Recognition of an ABM domain-containing protein by an antibody Fv

The site on this target, an ABM domain-containing protein, poses a problem of mixed chemistry. Its helices, strands and loops present nonpolar side chains among charged groups and exposed backbone. A binder has to cover the nonpolar surface while compensating any polar group that it takes away from water.

The target sequence is: MTTGTTTTVELTRFKVPADRADELLQARPAMIADFRADREGFLDAQLIRVDDETWLDVVWWRSSEDFAASREKGANLPGIKAFFAPIAELVSAEEGVTSDHIPGREISPPPVR

The starting antibody Fv is: VH: QVQLQESGPGLVKPSETLSLTCTVSGFSDNVLSWHWVRQAPGKGLEWLGVINSFGVGFYNTPFTSRLTISVDTSKNQFSLKLSSVTAADTAVYYCARVQGGGEVHWGQGTLVTVSS VL: EIVLTQSPDFQSVTPKEKVTITCRASQSVGNYFHWYQQKPDQSPKLLIKHATTLDSGIPSRFSGSGSGTDFTLTINSLEAEDAATYYCQQSYFPPLTFGQGTKLEIK

Co-folded model of the target and the binder:
Amino acid sequence: MTTGTTTTVELTRFKVPADRADELLQARPAMIADFRADREGFLDAQLIRVDDETWLDVVWWRSSEDFAASREKGANLPGIKAFFAPIAELVSAEEGVTSDHIPGREISPPPVR
Amino acid sequence: QVQLQESGPGLVKPSETLSLTCTVSGFSDNVLSWHWVRQAPGKGLEWLGVINSFGVGFYNTPFTSRLTISVDTSKNQFSLKLSSVTAADTAVYYCARVQGGGEVHWGQGTLVTVSS
Amino acid sequence: EIVLTQSPDFQSVTPKEKVTITCRASQSVGNYFHWYQQKPDQSPKLLIKHATTLDSGIPSRFSGSGSGTDFTLTINSLEAEDAATYYCQQSYFPPLTFGQGTKLEIK
């Protein structure tokens, strides 16, 4: 269990019509590039598909202040706008802080058969 | 109990900027999007635009060059600015906010008249 | 832009009768489709979300059906307080759009 440093986590659940899922995925690399270039305190992100139309985006920030600054900028860059375009409905938007971080194990590639 | 209230000048001169503020009271979490809708006298509802919790905005096509929607979460407010108004912009303006669980809360509406 | 076309534009109805209002979308919107009620001098009120789900506190005499392009709002036994204008609305793709409205009067 690591102590001392906490990070802010943005948790956003949303609906994308199933026939627009590929559009969402294709827009993700440009959205992440815009975040890396423009959002101070952006750490990491994982986009999760929960079911055919439900997605969860988990984004780690250095601090709550950095996340708030990102929200103030909004969709100022085209990769960010393109990622949101296929989203039909937001389901929830939450902010949390990490309580621990347990580093992952190295995962060996599956054997080739 | 969440309540929304529009405020701003009820009379705006042609060519000027219409500016409205929606003030939200009551506790809420899981806020997803902030909308503006208007209704010309005797006419139907017209969606103007939205800004969402990602900070992404979409404006209805006729308004893309004239409309700005902004959010101030520290004051629990969001605003509308519509530039270069004409008599055609005379309407009741509504603010609306969407929350998790499919909840939608509307303001009472405020009449804005564009006249010399 | 997705156009929503309601029918009829106006209907005068006797209390306790069944009322049906239809809305057609110019392209499929799945179930990202909603119904609103608006009484004179009031803000819109959400009735039905996602085509078929009654919003909290809405009387059970209201129901919604349909998916894709063709949607119906039904009032099974009309009450006097149901005199209002009804709007369909899609949230599938920006810009969000409303139908032109259906004004419902009591005879």
């Amino acid at each position: 269990m690591t102590t001392g440093t906490t990070t802010t986590v943005e948790l956003t659940r949303f609906k994308v019509p199933a026939d627009r899922a590929d559009e969402l995925l294709q827009a993700r690399p440009a959205m992440i590039a815009d975040f890396r270039a423009d959002r101070e305190g952006f750490l990491d992100a994982q986009l999760i598909r929960v079911d055919d139309e439900t997605w969860l985006d988990v984004v780690w920030w250095r601090s709550s202040e950095d996340f708030a600054a990102s929200r103030e900028k909004g969709a100022n860059l085209p990769g960010i706008k393109a990622f949101f375009a296929p989203i039909a409905e937001l389901v929830s938007a939450e902010e949390g802080v990490t309580s621990d971080h347990i580093p992952g194990r190295e995962i060996s590639p599956p054997p080739v058969r | 109990q969440v309540q929304l209230q529009e405020s701003g000048p009820g009379l705006v001169k042609p060519s000027e900027t219409l500016s409205l503020t929606c003030t939200v009271s009551g506790f809420s979490d899981n806020v997803l999007s902030w909308h503006w809708v208007r209704q010309a006298p005797g006419k139907g509802l017209e969606w103007l635009g939205v800004i969402n919790s990602f900070g992404v905005g979409f404006y209805n096509t006729p308004f893309t060059s004239r409309l700005t929607i902004s959010v101030d979460t520290s004051k629990n407010q969001f605003s509308l600015k519509l530039s270069s108004v004409t008599a055609a912009d005379t309407a009741v303006y509504y603010c609306a906010r969407v929350q998790g669980g499919g909840e939608v809360h509307w303001g009472q509406g405020t009449l804005v008249t564009v006249s010399s | 832009e997705i156009v929503l076309t309601q029918s009829p534009d106006f209907q005068s109805v006797t209390p306790k009768e069944k009322v049906t209002i239809t809305c057609r979308a110019s392209q499929s919107v799945g179930n990202y489709f909603h119904w609103y009620q608006q009484k004179p001098d009031q803000s819109p009120k959400l009735l039905i979300k996602h085509a078929t789900t009654l919003d909290s506190g809405i009387p059970s005499r209201f129901s919604g059906s349909g998916s894709g392009t063709d949607f119906t709002l039904t009032i099974n036994s009309l009450e006097a307080e149901d005199a209002a204008t009804y709007y369909c609305q899609q949230s599938y793709f920006p810009p969000l759009t409303f139908g032109q409205g259906t004004k419902l009067e009591i005879k």

All structures here are computed rather than measured, so every effect on binding is a prediction. Numbering runs sequentially along each chain and follows no antibody scheme. Binder residues are marked VH or VL, and unmarked residues belong to the target.

At the start, VH N30 and VH L32 lie along the target strand from L90 to A93, while VH F54 and VH V56 meet F84 on a helix. VL Y32, VL Y92 and VL F93 cover the region around P17 and R20, and VL H50 hydrogen-bonds to E89. Each trial modifies the best design so far and is compared with it.

1. The substitution is G to E at position 100 of VH, in CDR-H3, where glycine only grazes V91. If it is introduced, binding is predicted to improve, and it is carried forward. The glutamate rests against S92 and hydrogen-bonds to the backbone of A93. It probably helps by giving exposed strand backbone a partner that glycine cannot supply.

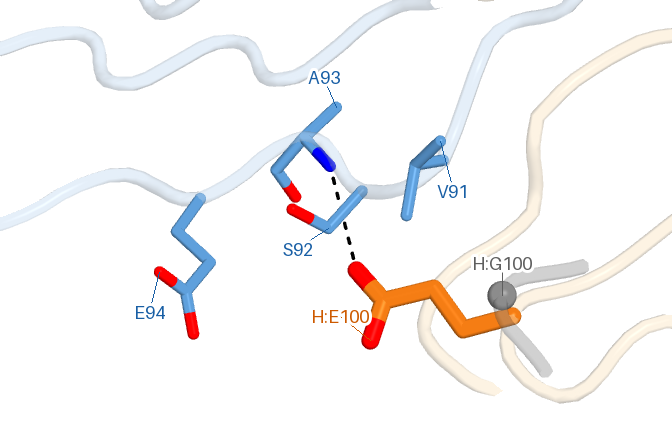
VH G to E at position 100 is shown with V91, S92, A93 and E94, with the old residue gray, the new side chain orange and the target residues blue. Throughout, dashed lines are the polar contacts of just the one model drawn; some don't hold up in repeat predictions, and the text doesn't count them.

2. In CDR-H2, S becomes D at position 53 of VH. The serine makes marginal contact with R71, L90 and A93. There is reason to expect that this makes binding weaker, so serine stays. The model yields no reliable arrangement of the complex, leaving the new contacts unknown. One possibility is that a carboxylate is costly to desolvate beside L90 and A93, even with R71 nearby.

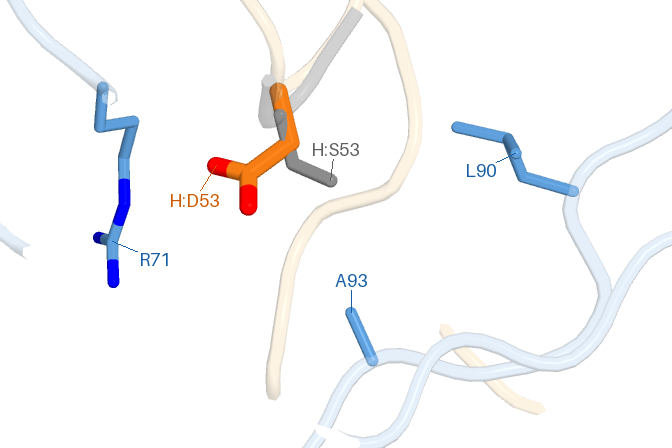
VH S to D at position 53 is shown with R71, L90 and A93.

3. The same serine, lightly touching R71, L90 and A93, undergoes S to V at position 53 of VH. Following this substitution, the complex is predicted to be much more stable, and valine is kept. It touches the same residues just as lightly, so the contacts do not explain the gain. A small, branched, nonpolar side chain may suit these surroundings or steady the loop better than serine or aspartate.

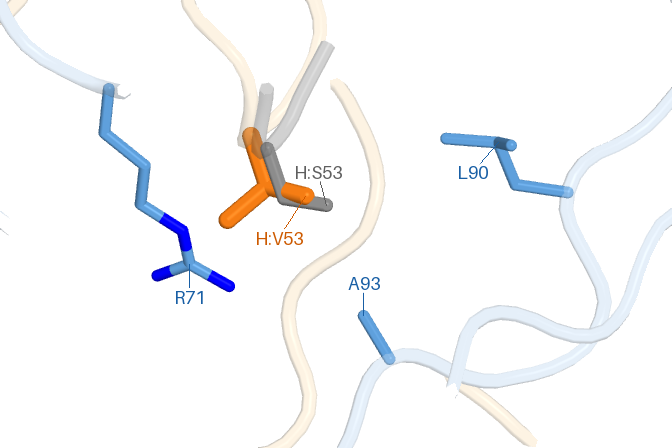
VH S to V at position 53 is shown with R71, L90 and A93.

4. In CDR-L3, the substitution is S to Y at position 91 of VL, where serine just reaches A88. The sequence containing it is predicted to bind much more loosely and is set aside. The tyrosine lies against E89, and VH V53 gains a backbone hydrogen bond to R71. However, VL H50 loses its hydrogen bond to E89, and the VH G57 backbone loses its bond to K81. The large ring seems to fit only by shifting both chains on the target.

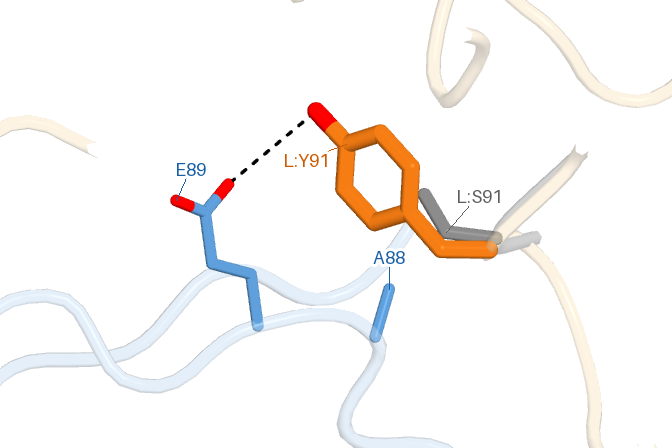
VL S to Y at position 91 is shown with A88 and E89.

5. This trial makes Y to W at position 92 of VL. The tyrosine sits against P17 and hydrogen-bonds to D19 in a target loop. If tryptophan is introduced, binding is expected to weaken greatly, so tyrosine remains. The new ring keeps the P17 contact but lacks the bond to D19. VL Y32 and VL S91 gain contacts with E89, while VH G57 loses K81 and VH F58 leaves K81 and F84. The cost probably combines a missing polar link with a disturbed fit across the interface.

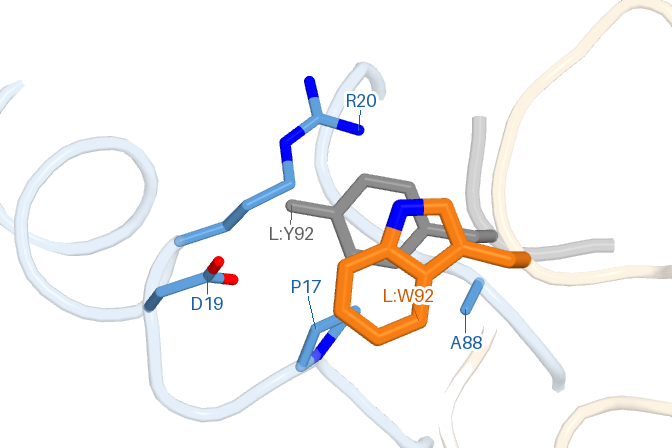
VL Y to W at position 92 is shown with P17, D19, R20 and A88.

6. Two VL substitutions come together: Y to A at position 32 in CDR-L1 and H to Y at position 50 in CDR-L2. VL Y32 covers K15, P17, E53 and A88 and hydrogen-bonds to E53, while VL H50 bonds to E89. There is reason to expect weaker binding, and neither is kept. The alanine only brushes E89, whereas the new tyrosine both bonds to it and lies against it. Contacts also shift elsewhere, with VH F54 gaining a backbone bond to A75 as VH G57 and VH F58 release K81. Loss of the broad VL Y32 surface is a plausible cause, but the two effects cannot be separated.

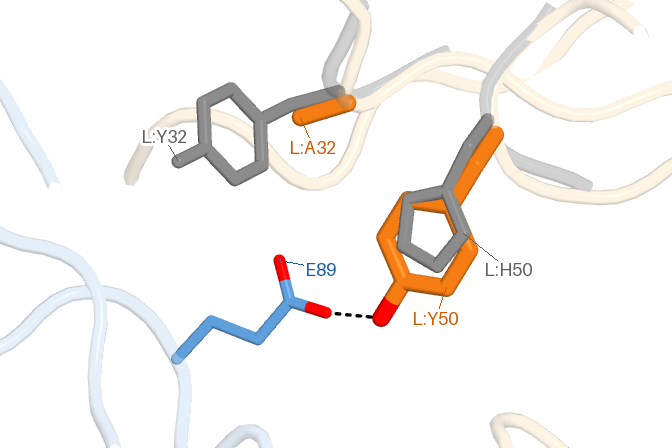
VL Y to A at position 32 and H to Y at position 50 are shown with E89, with the old binder laid onto the new pose.

7. In CDR-L2, D becomes N at position 55 of VL, replacing a residue with no persistent target contact. Following this substitution, the modelled complex is about equally stable, and aspartate stays. Asparagine likewise forms no lasting contact, which suggests that the charge here matters little to recognition.

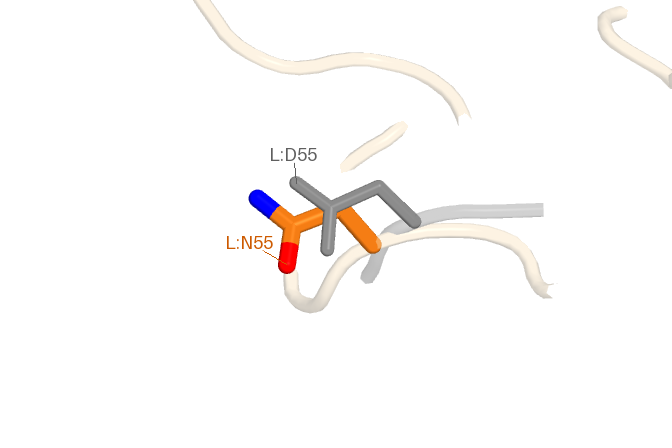
VL D to N at position 55 is shown, with no target residue near enough to draw.

8. The substitution is F to I at position 58 of VH, whose ring lies across the helical residues K81, F84 and A85. The sequence containing isoleucine is predicted to bind more loosely, so phenylalanine is retained. Isoleucine holds no regular contact with the target, and the neighbouring VH G57 loses its backbone bond to K81. Nonpolar character alone appears insufficient without the reach and flat face of the ring.

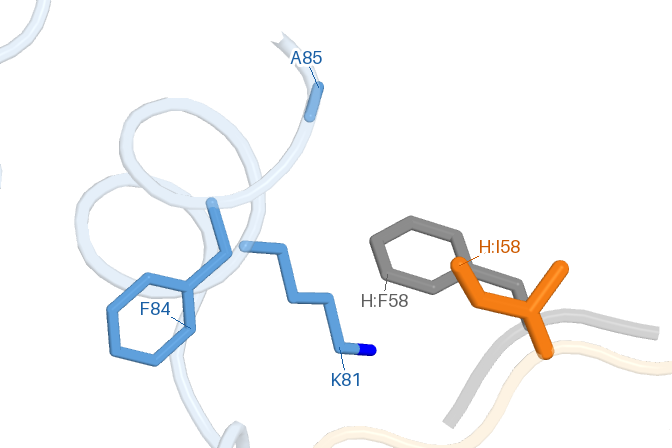
VH F to I at position 58 is shown with K81, F84 and A85.

9. This trial pairs E to I at position 100 of VH with S to V at position 91 of VL. The glutamate contacts S92 and bonds to the A93 backbone, and the serine grazes A88. If both are introduced, binding is predicted to weaken greatly, and the pair is dropped. The binder cannot be placed with confidence, so no new contacts can be read. Isoleucine cannot make the glutamate's hydrogen bond, and valine may crowd its site, but the share of each is unknown.

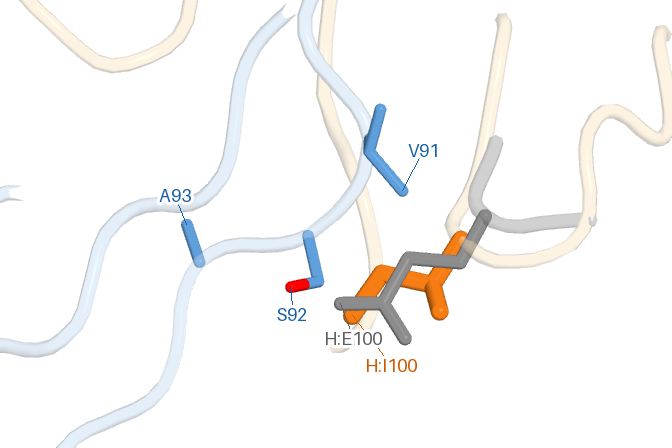
VH E to I at position 100 is shown with V91, S92 and A93.

10. In CDR-H2, V becomes W at position 56 of VH, where valine nestles against A75 and F84. There is reason to expect that this makes binding much weaker, so valine stays. Tryptophan meets the same residues, but VH G57 loses its bond to K81, and VH F58 parts from K81 and F84. The bulky indole probably pushes the adjoining stretch of loop off the helix.

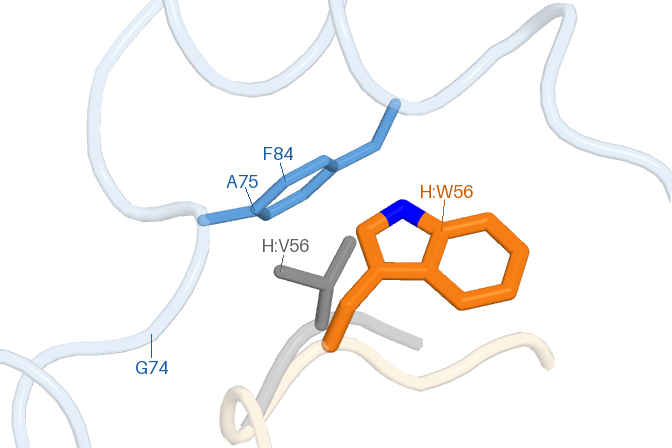
VH V to W at position 56 is shown with G74, A75 and F84.

11. The substitution is F to Q at position 93 of VL, where the ring leans on R20. Following it, the complex is predicted to be more stable, and glutamine joins the best design so far. It makes only faint contact with R20, so direct contacts do not account for the result. A polar side chain may simply be better suited than a phenyl ring to this charged neighbourhood.

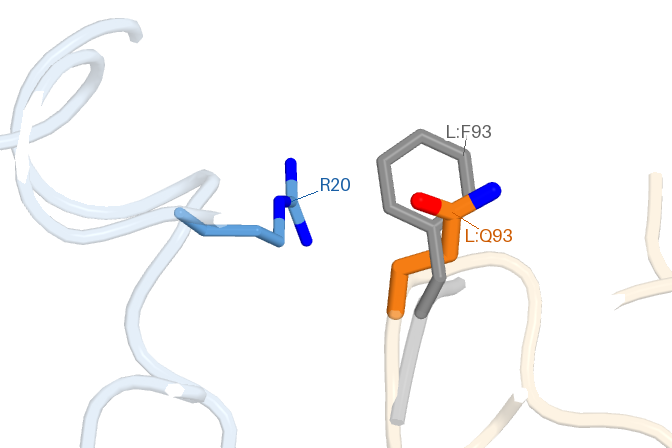
VL F to Q at position 93 is shown with R20.

12. This trial makes F to E at position 54 of VH. The phenylalanine sits among T12, F67, R71, F84 and L90. The sequence containing glutamate is expected to bind more loosely and is not kept. The new side chain hydrogen-bonds to T12 and still meets F84, but gives up the other packing and comes close to E10. Poorer filling of a largely nonpolar pocket and repulsion between like charges probably outweigh the new bond.

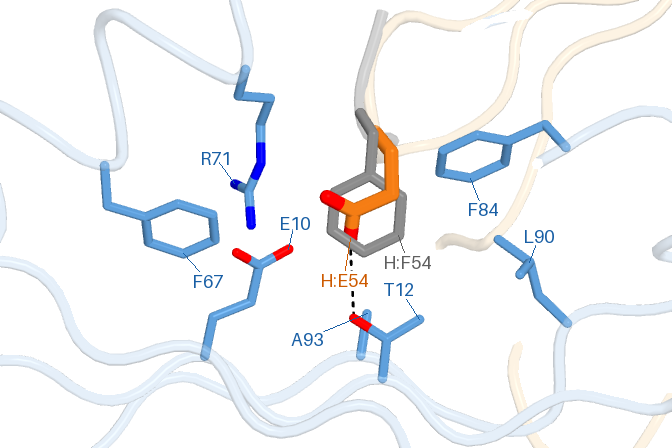
VH F to E at position 54 is shown with E10, T12, F67, R71, F84, L90 and A93.

13. In CDR-L3, Y becomes D at position 92 of VL. In the best design so far, this tyrosine lies against P17 and R20 and bonds to D19. If aspartate is introduced, binding is predicted to weaken, so tyrosine stays. Aspartate only skims P17, R20 and A88. Together with the tryptophan variant, this suggests that the site favors a ring carrying a hydroxyl placed to reach D19.

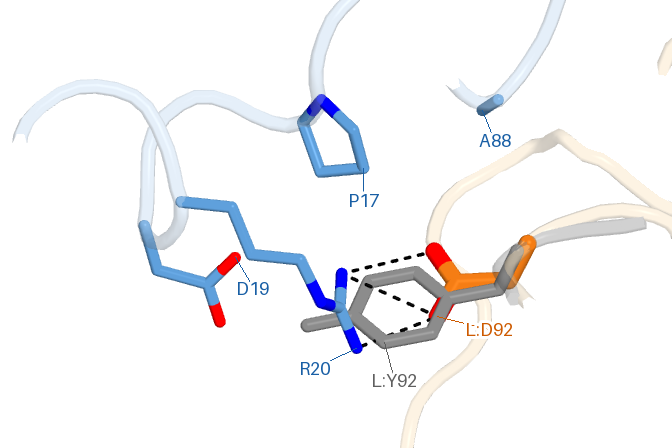
VL Y to D at position 92 is shown with P17, D19, R20 and A88.

14. The substitution is E to P at position 100 of VH, where glutamate rests on S92 and bonds to the A93 backbone. There is reason to expect that it makes binding weaker, and glutamate is retained. Proline, like the original glycine, merely grazes V91. This supports the inference that the position needs both length and a hydrogen-bonding tip.

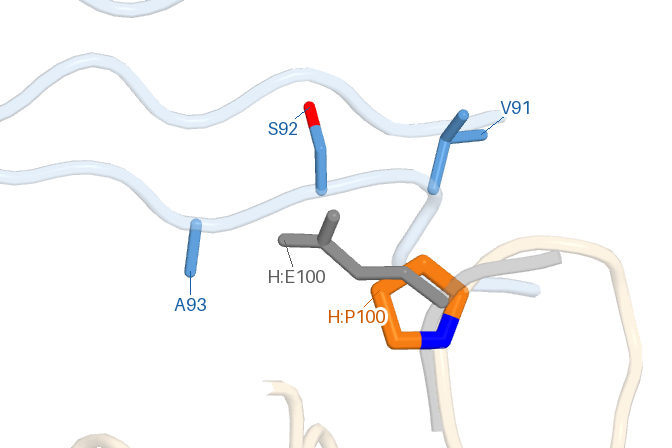
VH E to P at position 100 is shown with V91, S92 and A93.

15. Two VH substitutions are made together: G to T at position 55 and G to D at position 57. The first glycine lightly touches R71, G74 and A75, and the second bonds to K81 through its backbone. Following these substitutions, the modelled complex is more stable, and both are carried forward. Threonine hydrogen-bonds to the R71 backbone and lies against E72 and G74. Aspartate keeps the backbone bond to K81 and adds a salt bridge with it, while VH V56 gains contact with G74. Either new side chain could contribute, since neither is tested alone.

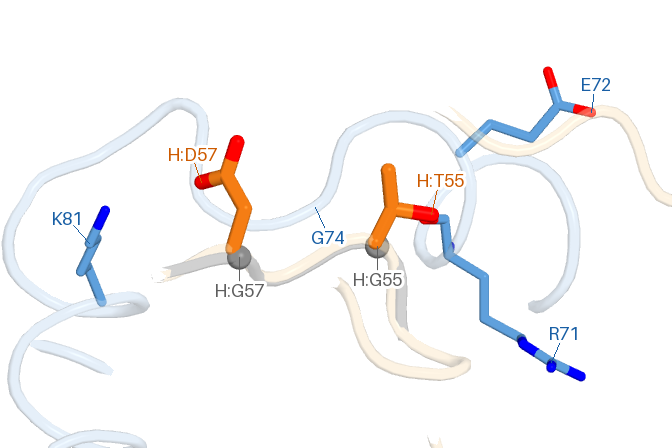
VH G to T at position 55 and G to D at position 57 are shown with R71, E72, G74 and K81.

16. This trial makes V to I at position 56 of VH, where valine contacts G74, A75 and F84. The sequence containing isoleucine is predicted to bind about as tightly, and valine stays. The contacts are unchanged. The site apparently tolerates one more carbon without benefit, although it accommodates tryptophan poorly.

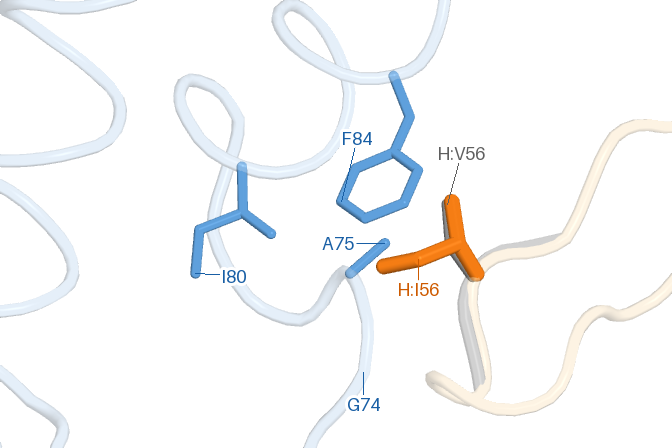
VH V to I at position 56 is shown with G74, A75, I80 and F84.

The best design overall is that of trial 15, which is predicted to bind far better than the start. It differs from the start by carrying VH V53, VH T55, VH D57, VH E100 and VL Q93.

Its sequence is: VH: QVQLQESGPGLVKPSETLSLTCTVSGFSDNVLSWHWVRQAPGKGLEWLGVINVFTVDFYNTPFTSRLTISVDTSKNQFSLKLSSVTAADTAVYYCARVQEGGEVHWGQGTLVTVSS VL: EIVLTQSPDFQSVTPKEKVTITCRASQSVGNYFHWYQQKPDQSPKLLIKHATTLDSGIPSRFSGSGSGTDFTLTINSLEAEDAATYYCQQSYQPPLTFGQGTKLEIK

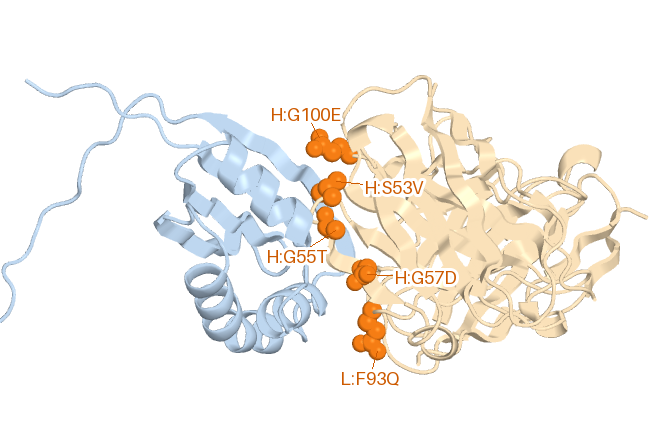
The whole final complex is shown with the target pale blue, the binder pale orange and the side chains that differ from the start as orange spheres.

For this target, the predictions favor an interface built around CDR-H2. They prefer an aromatic ring at VH 54 for the pocket lined by F67, F84 and L90, and another at VH 58 for the helix bearing K81. Compact nonpolar side chains suit VH 53 and VH 56. Threonine at VH 55 and aspartate at VH 57 are favored as a pair, meeting the R71 backbone and the charge of K81. Along the target strand, glutamate at VH 100 reaches the A93 backbone, while VH L32 and VH N52, neither of them varied, provide packing.

In VL, the predictions favor tyrosine at position 92, a small serine at position 91 and glutamine over phenylalanine at position 93. They also favor keeping the pair VL Y32 and VL H50, which bond to E53 and E89 respectively.

The predictions disfavor acidic side chains at VH 53, VH 54 and VL 92, and larger rings at VH 56, VL 91 and VL 92. Several poorer variants lose the contact between CDR-H2 and K81 even when the substitution lies in VL, so a new local contact should be weighed against what it displaces elsewhere.